The target was a DUF2690 domain-containing protein from Streptomycetaceae, possibly just one domain of the full protein. Its site was a stretch of strands rich in tryptophan and tyrosine, together with the neighbouring loops.

Target sequence: MKRTHRTHRTTTVLLGLAAAATALTGFAAPTASAAPTASAATPRVTAGCSGLSCFGLDPVDAGCNTDAYTVESVASSRGTIELRYSASCRANWARISGTSAGQWFWAQSEDNWYQWWRTTGATGYGNMVDGSGKARACIEYGVCTNWH

Starting binder, a helical minibinder of 93 residues: NLLEELEKQLIKAYEQYAEDDEKAQQFQDEYKYIRQGGGSKKARKKLTKKQRKQAKKLQKMYKKLSREDKRRLAKLFNKLQRELMERMQRRRQ

Structure prediction before any mutation:
Amino acid sequence: MKRTHRTHRTTTVLLGLAAAATALTGFAAPTASAAPTASAATPRVTAGCSGLSCFGLDPVDAGCNTDAYTVESVASSRGTIELRYSASCRANWARISGTSAGQWFWAQSEDNWYQWWRTTGATGYGNMVDGSGKARACIEYGVCTNWH
Amino acid sequence: NLLEELEKQLIKAYEQYAEDDEKAQQFQDEYKYIRQGGGSKKARKKLTKKQRKQAKKLQKMYKKLSREDKRRLAKLFNKLQRELMERMQRRRQ
């Protein structure tokens, strides 16, 4: 199977400007401005799995990437490693950028379930681990994120 | 039983793919193959008609497993991929 490299941008910060103007009216506590799920503009995420049932599945194929965000990003000489999280899927995975083909990297749950991958170019991502507890993402012979 | 057949499929794939780093990565797709009837849309496009039929058969077997047996299959997959990672690290040392 060929895994296409994926560039993911968290657009929630940039695209909220129209909704932010409405949320800044101050009718109540600013909870409405912080809850994009109350906005009809946010597409409904259809999770194909949850928690442990996400183990070993591709986050894009399972519908988990649409609400995903980067929990932590760590730069190193071997690349930048990100721990990704999807609340709808309750799952984590690793994403790497700024690297080269042949770099191994992985996601690890705190109870030691692993999903490793080898890059075919400058970027890559792996399959999911259960995100109901803590997880981290690592570059082989490099760095790890903290546990989250 | 259905769990045993799926476990044999994973073990066979492990033995077949464990010999080099590129083939070892294909082992990660075997579990998805079972879970999703042939993996991603791109992976399914590369399958023959016979392979797609086999993938659907495996997926049907998986869906019939109890929740506990699904967990046992996932635990075996995690164990085997952990062993593959250790083997690959030793090859590079």

All structures and outcomes here were computed rather than measured, so real binding may differ. Each round made a pair of mutations in the current lead, initially the starting binder.

Following D21→M and R35→Y in round 1, the target was predicted to be bound far worse. Both sat in binder helix 2. D21 had only grazed the target's W104 and R118, and methionine found no lasting partner. R35 had hydrogen-bonded to the target's S53 backbone and rested against L57, whereas tyrosine merely brushed W117 in a different binding arrangement.

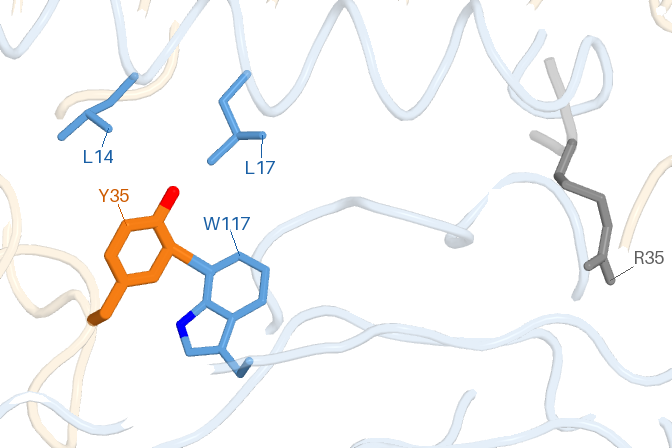
R35→Y near target L14, L17 and W117, with the old side chain gray, the new one orange and target residues blue. Here and below, any dashes link polar atoms that lie close in one sampled model; the description keeps to bonds found in a majority of the models.

In round 2, Q28→N and Y31→F in helix 2 were predicted to be detrimental to binding. Asparagine kept the hydrogen bond to the target's W116 backbone, and phenylalanine still touched F55, so local contacts explained little. The binder did shift, however, and its Q81 lost hold of target Y114 and W116.

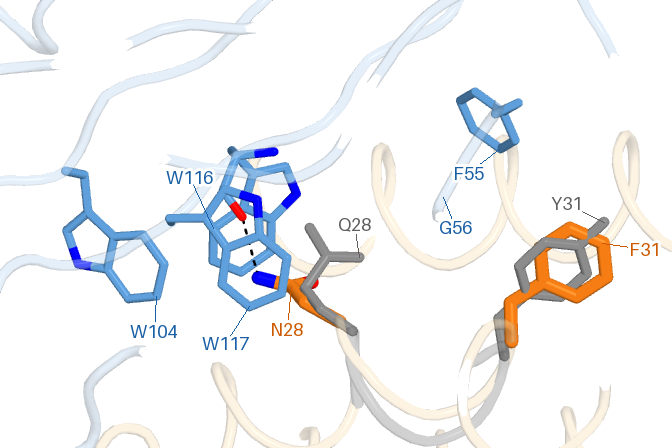
Q28→N and Y31→F with target F55, G56, W104, W116 and W117.

After R35→W and N78→D in round 3, the binder likely bound far more loosely. The model could not place it reliably, leaving no new contacts to read. N78, in helix 5, had hydrogen-bonded to the backbone of target N112 and Y114. Aspartate lacks its donor group, just as tryptophan lacks arginine's flexible, charged reach, and either loss could have mattered.

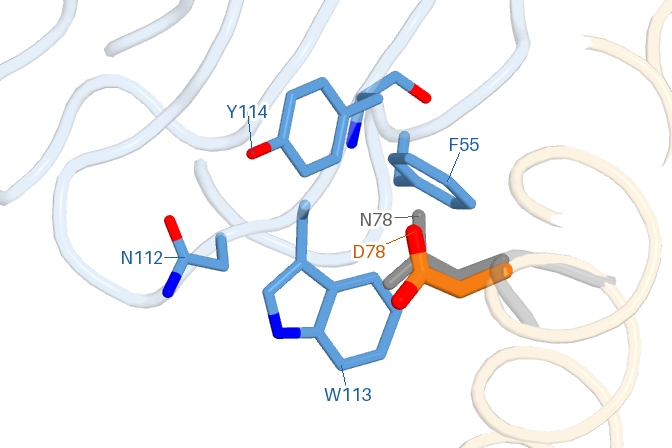
N78→D with target F55, N112, W113 and Y114.

With D29→S and Q81→H in round 4, the target was expected to be bound about as well as before, and the lead stayed. D29 in helix 2 had hardly touched the target, and serine made no stable contact. In helix 5, histidine gave up glutamine's hydrogen bond to the target's Y114 backbone but lay against Y114 and W116 and still bonded to the W116 backbone, perhaps a fair trade.

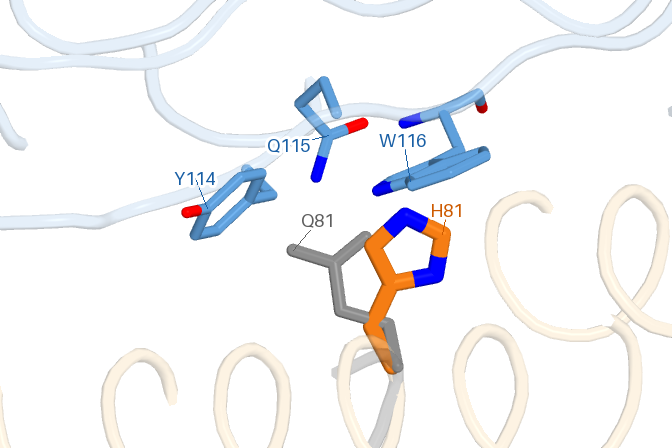
Q81→H with target Y114, Q115 and W116.

Round 5's K42→R and K46→R were predicted to be beneficial, and this became the current lead. Neither helix 3 lysine had held a steady contact. R42 now formed a salt bridge with target D58, lay against W117 and Y125, and hydrogen-bonded to N127 and the Y125 backbone, while R46 also leaned on W117. Arginine's flat guanidinium can stack on rings while donating hydrogen bonds, which probably suited this patch. As the binder shifted, its D21 also gained a hydrogen bond to target W104.

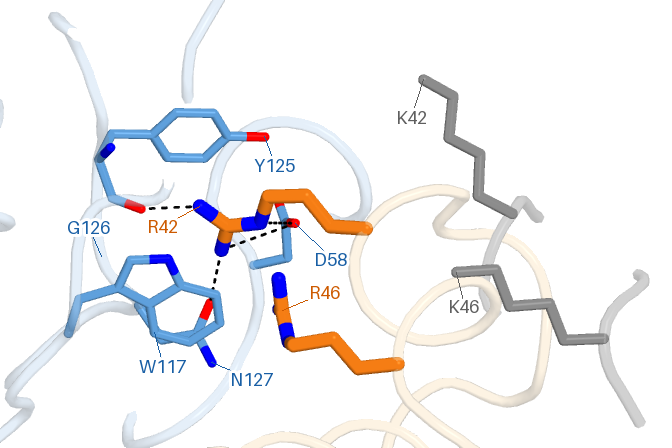
K42→R and K46→R with target D58, W117, Y125, G126 and N127.

After Q25→G and Q36→H in round 6, modelled binding was far weaker, with no dependable placement. These helix 2 glutamines had hydrogen-bonded to the target backbone, Q25 at R118 and Q36 at D58. Glycine removes the side chain and tends to destabilise helices, while histidine may have lacked the reach.

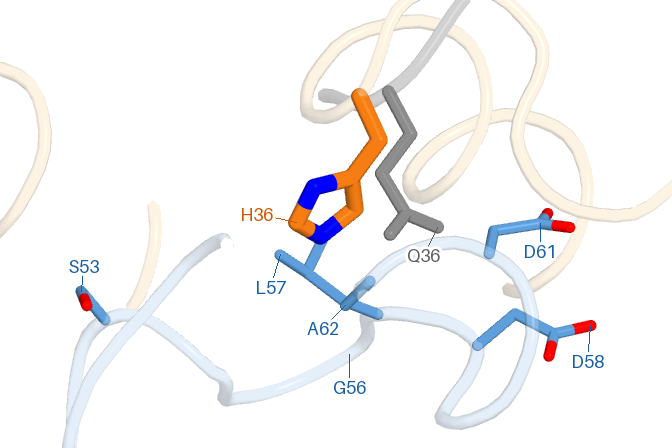
Q36→H with target S53, G56, L57, D58, D61 and A62.

Following K32→E and Q81→M in round 7, the target was predicted to be bound better, so both were carried forward. In helix 2, position 32 exchanged a salt bridge with target D61 for a hydrogen bond to Q115. M81 shed glutamine's hydrogen bonds but stayed against target W116, a good partner for a flexible, nonpolar side chain. The binder shifted, letting its Q25 bond to the W116 backbone. Neither mutation could be credited alone.

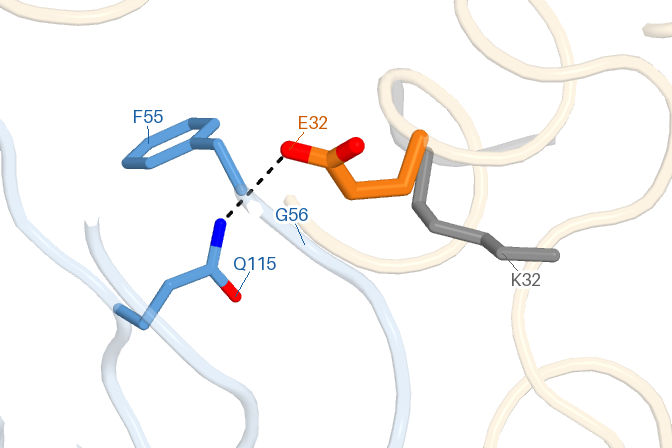
K32→E with target F55, G56 and Q115.

In round 8, Q36→W and R42→I were predicted to be strongly detrimental, and no credible complex emerged. Isoleucine could supply neither R42's charge for target D58 nor its hydrogen bonds. Tryptophan may also have been too bulky where Q36 had bonded to the target's G56 backbone.

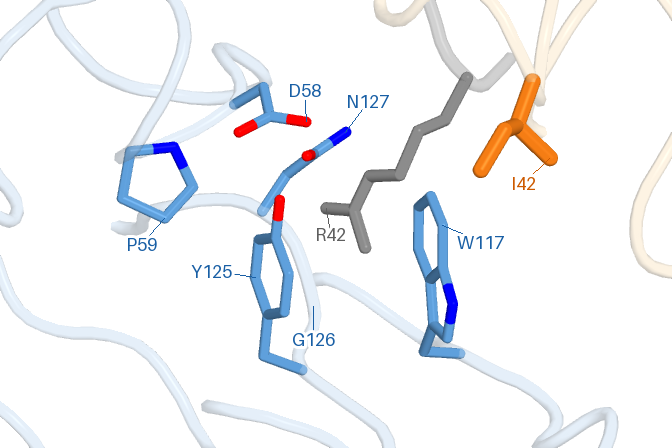
R42→I with target D58, P59, W117, Y125, G126 and N127.

After K56→Q and M85→F in round 9, the binder was expected to bind more loosely. Its position 56, in helix 4, had no steady contact either way. In helix 5, phenylalanine kept methionine's contacts with target W104 and W116 and added W106, but binder D21 lost its grip on W104 and R118. The rigid ring may have disturbed that neighbouring polar contact.

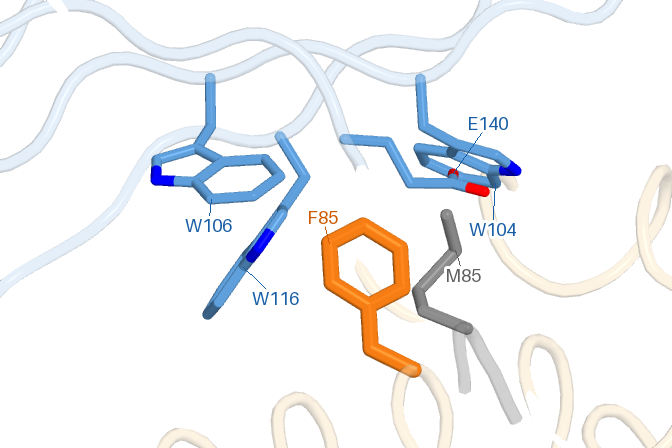
M85→F with target W104, W106, W116 and E140.

With E32→Q and N78→I in round 10, the target was predicted to be bound far worse, and the binder's position became uncertain. Glutamine could in principle still bond to target Q115. Isoleucine could not replace N78's hydrogen bond to the N112 backbone, making it the likelier, though unproven, cause.

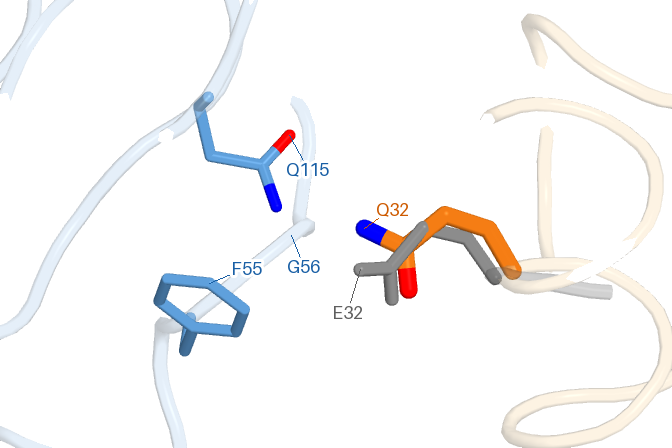
E32→Q with target F55, G56 and Q115.

Applied in round 11, Q36→T and R42→T were computed to be highly detrimental. T36 still touched target L57 but lost the G56 backbone bond. T42 only skimmed W117, giving up D58, Y125 and N127. Threonine is polar but was apparently too short at these positions.

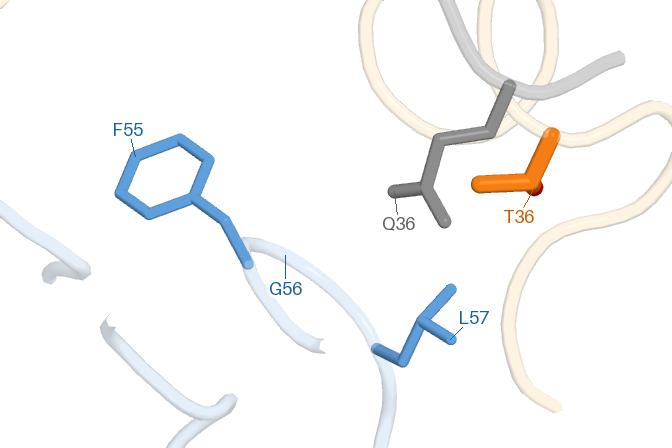
Q36→T with target F55, G56 and L57.

After R35→V and A74→I in round 12, predicted binding was much looser. R35 had lain along target F55 and bonded to its backbone, and valine did neither. In helix 5, isoleucine touched target W113 just as alanine had, so the extra bulk won no new partner.

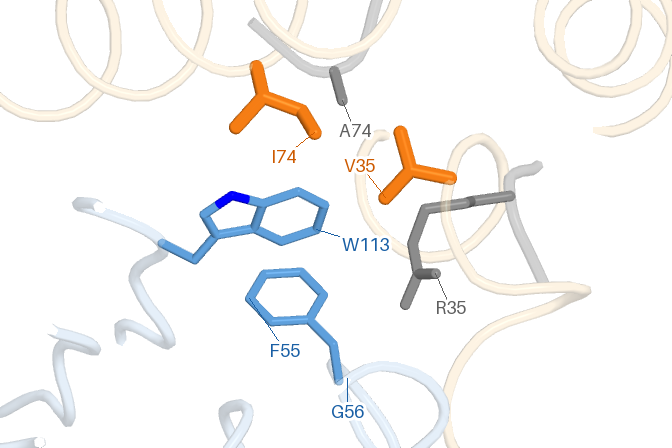
R35→V and A74→I with target F55, G56 and W113.

Following D21→L and R92→I in round 13, the target was expected to be bound far worse. Leucine lost D21's salt bridge to target R118 and its hydrogen bond to W104. Near the end of helix 5, isoleucine still touched target E140 but lost R92's salt bridge to it and the hydrogen bond to Y141. Nonpolar contact seemed a poor substitute for charge pairing.

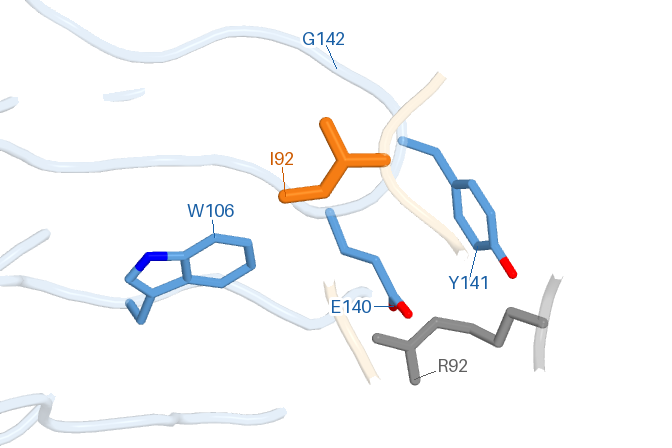
R92→I with target W106, E140, Y141 and G142.

Round 14's D21→K and N78→D were predicted to be very detrimental. Lysine paired with target E140 in place of R118 and lost the W104 hydrogen bond. D78 stayed beside target W113, but its backbone partner changed from N112 to Y114. The binder shifted, and its Q25 and Q28 lost contacts with W116.

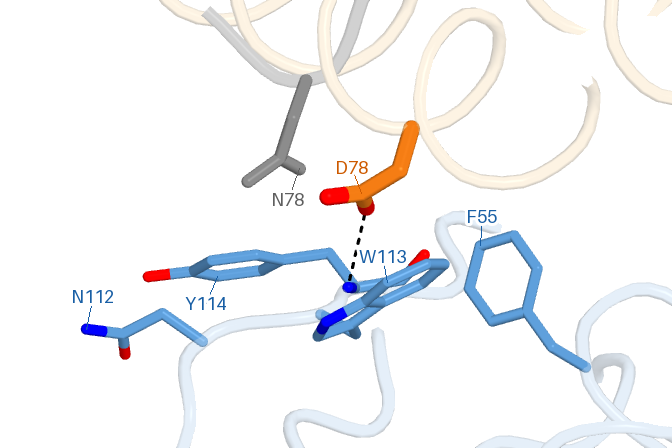
N78→D with target F55, N112, W113 and Y114.

After R46→A and A74→F in round 15, the binder likely bound much more loosely. Alanine gave up R46's contact with target W117. Phenylalanine reached target F55 as well as W113, but binder R35 no longer lay against F55, possibly crowded out. The salt bridge from binder D21 to target R118 also disappeared.

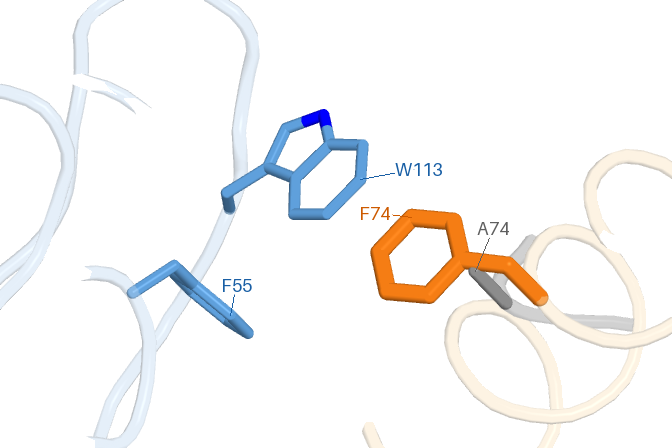
A74→F with target F55 and W113.

With Q28→L and R46→Y in round 16, the target was predicted to be bound worse. Q28 had hydrogen-bonded to target Q115 and the W116 backbone, which leucine's side chain cannot do. The binder docked differently, with L28 against target W104 and Y46 holding no steady contact.

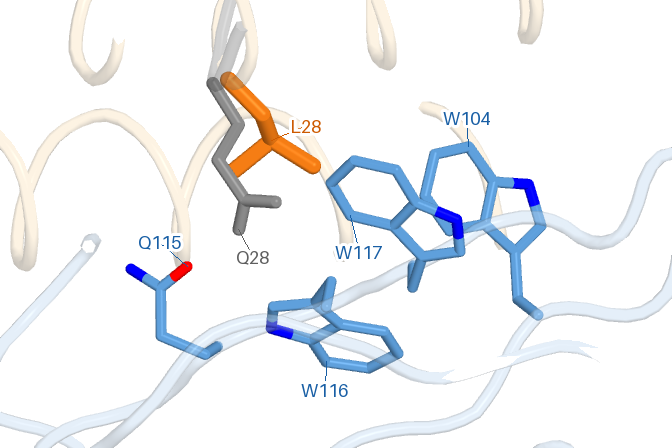
Q28→L with target W104, Q115, W116 and W117.

In round 17, D21→R and E32→D were predicted to be strongly detrimental. Like lysine earlier, arginine paired with target E140 and lost the bonds to R118 and W104. The shorter D32 still bonded to target Q115, which pointed to the charge reversal at position 21, although no variant separated the two.

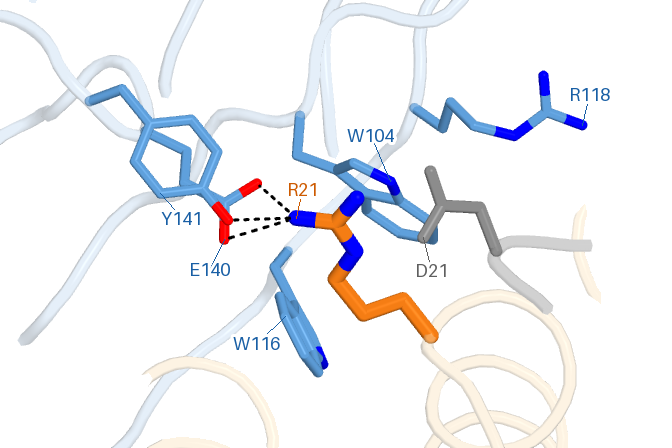
D21→R with target W104, W116, R118, E140 and Y141.

The best design was the lead from round 7, carrying K32→E, K42→R, K46→R and Q81→M. It was predicted to bind better than the starting binder, with a confidently modelled interface.

Final sequence: NLLEELEKQLIKAYEQYAEDDEKAQQFQDEYEYIRQGGGSKRARKRLTKKQRKQAKKLQKMYKKLSREDKRRLAKLFNKLMRELMERMQRRRQ

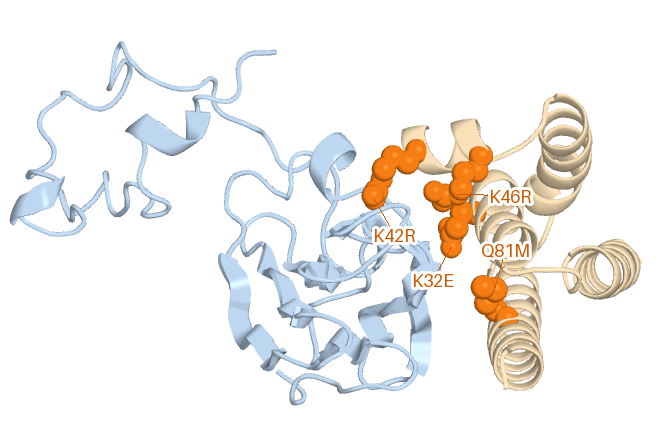
The final complex, with the target pale blue, the binder pale orange and side chains changed from the start as orange spheres.

Because mutations came in pairs, preferences at single positions remained inferences. Overall, the predictions favored long polar side chains around the target's aromatic surface. In binder helix 3, that meant arginine at 42 for target D58, Y125 and N127, and at 46 for W117. Helix 2 did best with aspartate at 21 for target R118 and W104, glutamate at 32 for Q115, and Q25, Q28, R35 and Q36 reaching the target backbone. Helix 5 did best with a small A74 against target W113, N78 bonding to the N112 backbone, flexible methionines at 81 and 85 over W116, and R92 paired with E140.

The predictions argued against a positive or nonpolar residue at binder position 21, shortening the arginines and glutamines, and trading hydrogen bonds for hydrophobic bulk. Even against so many tryptophans, adding aromatic contacts at 74 or 85 brought no predicted gain.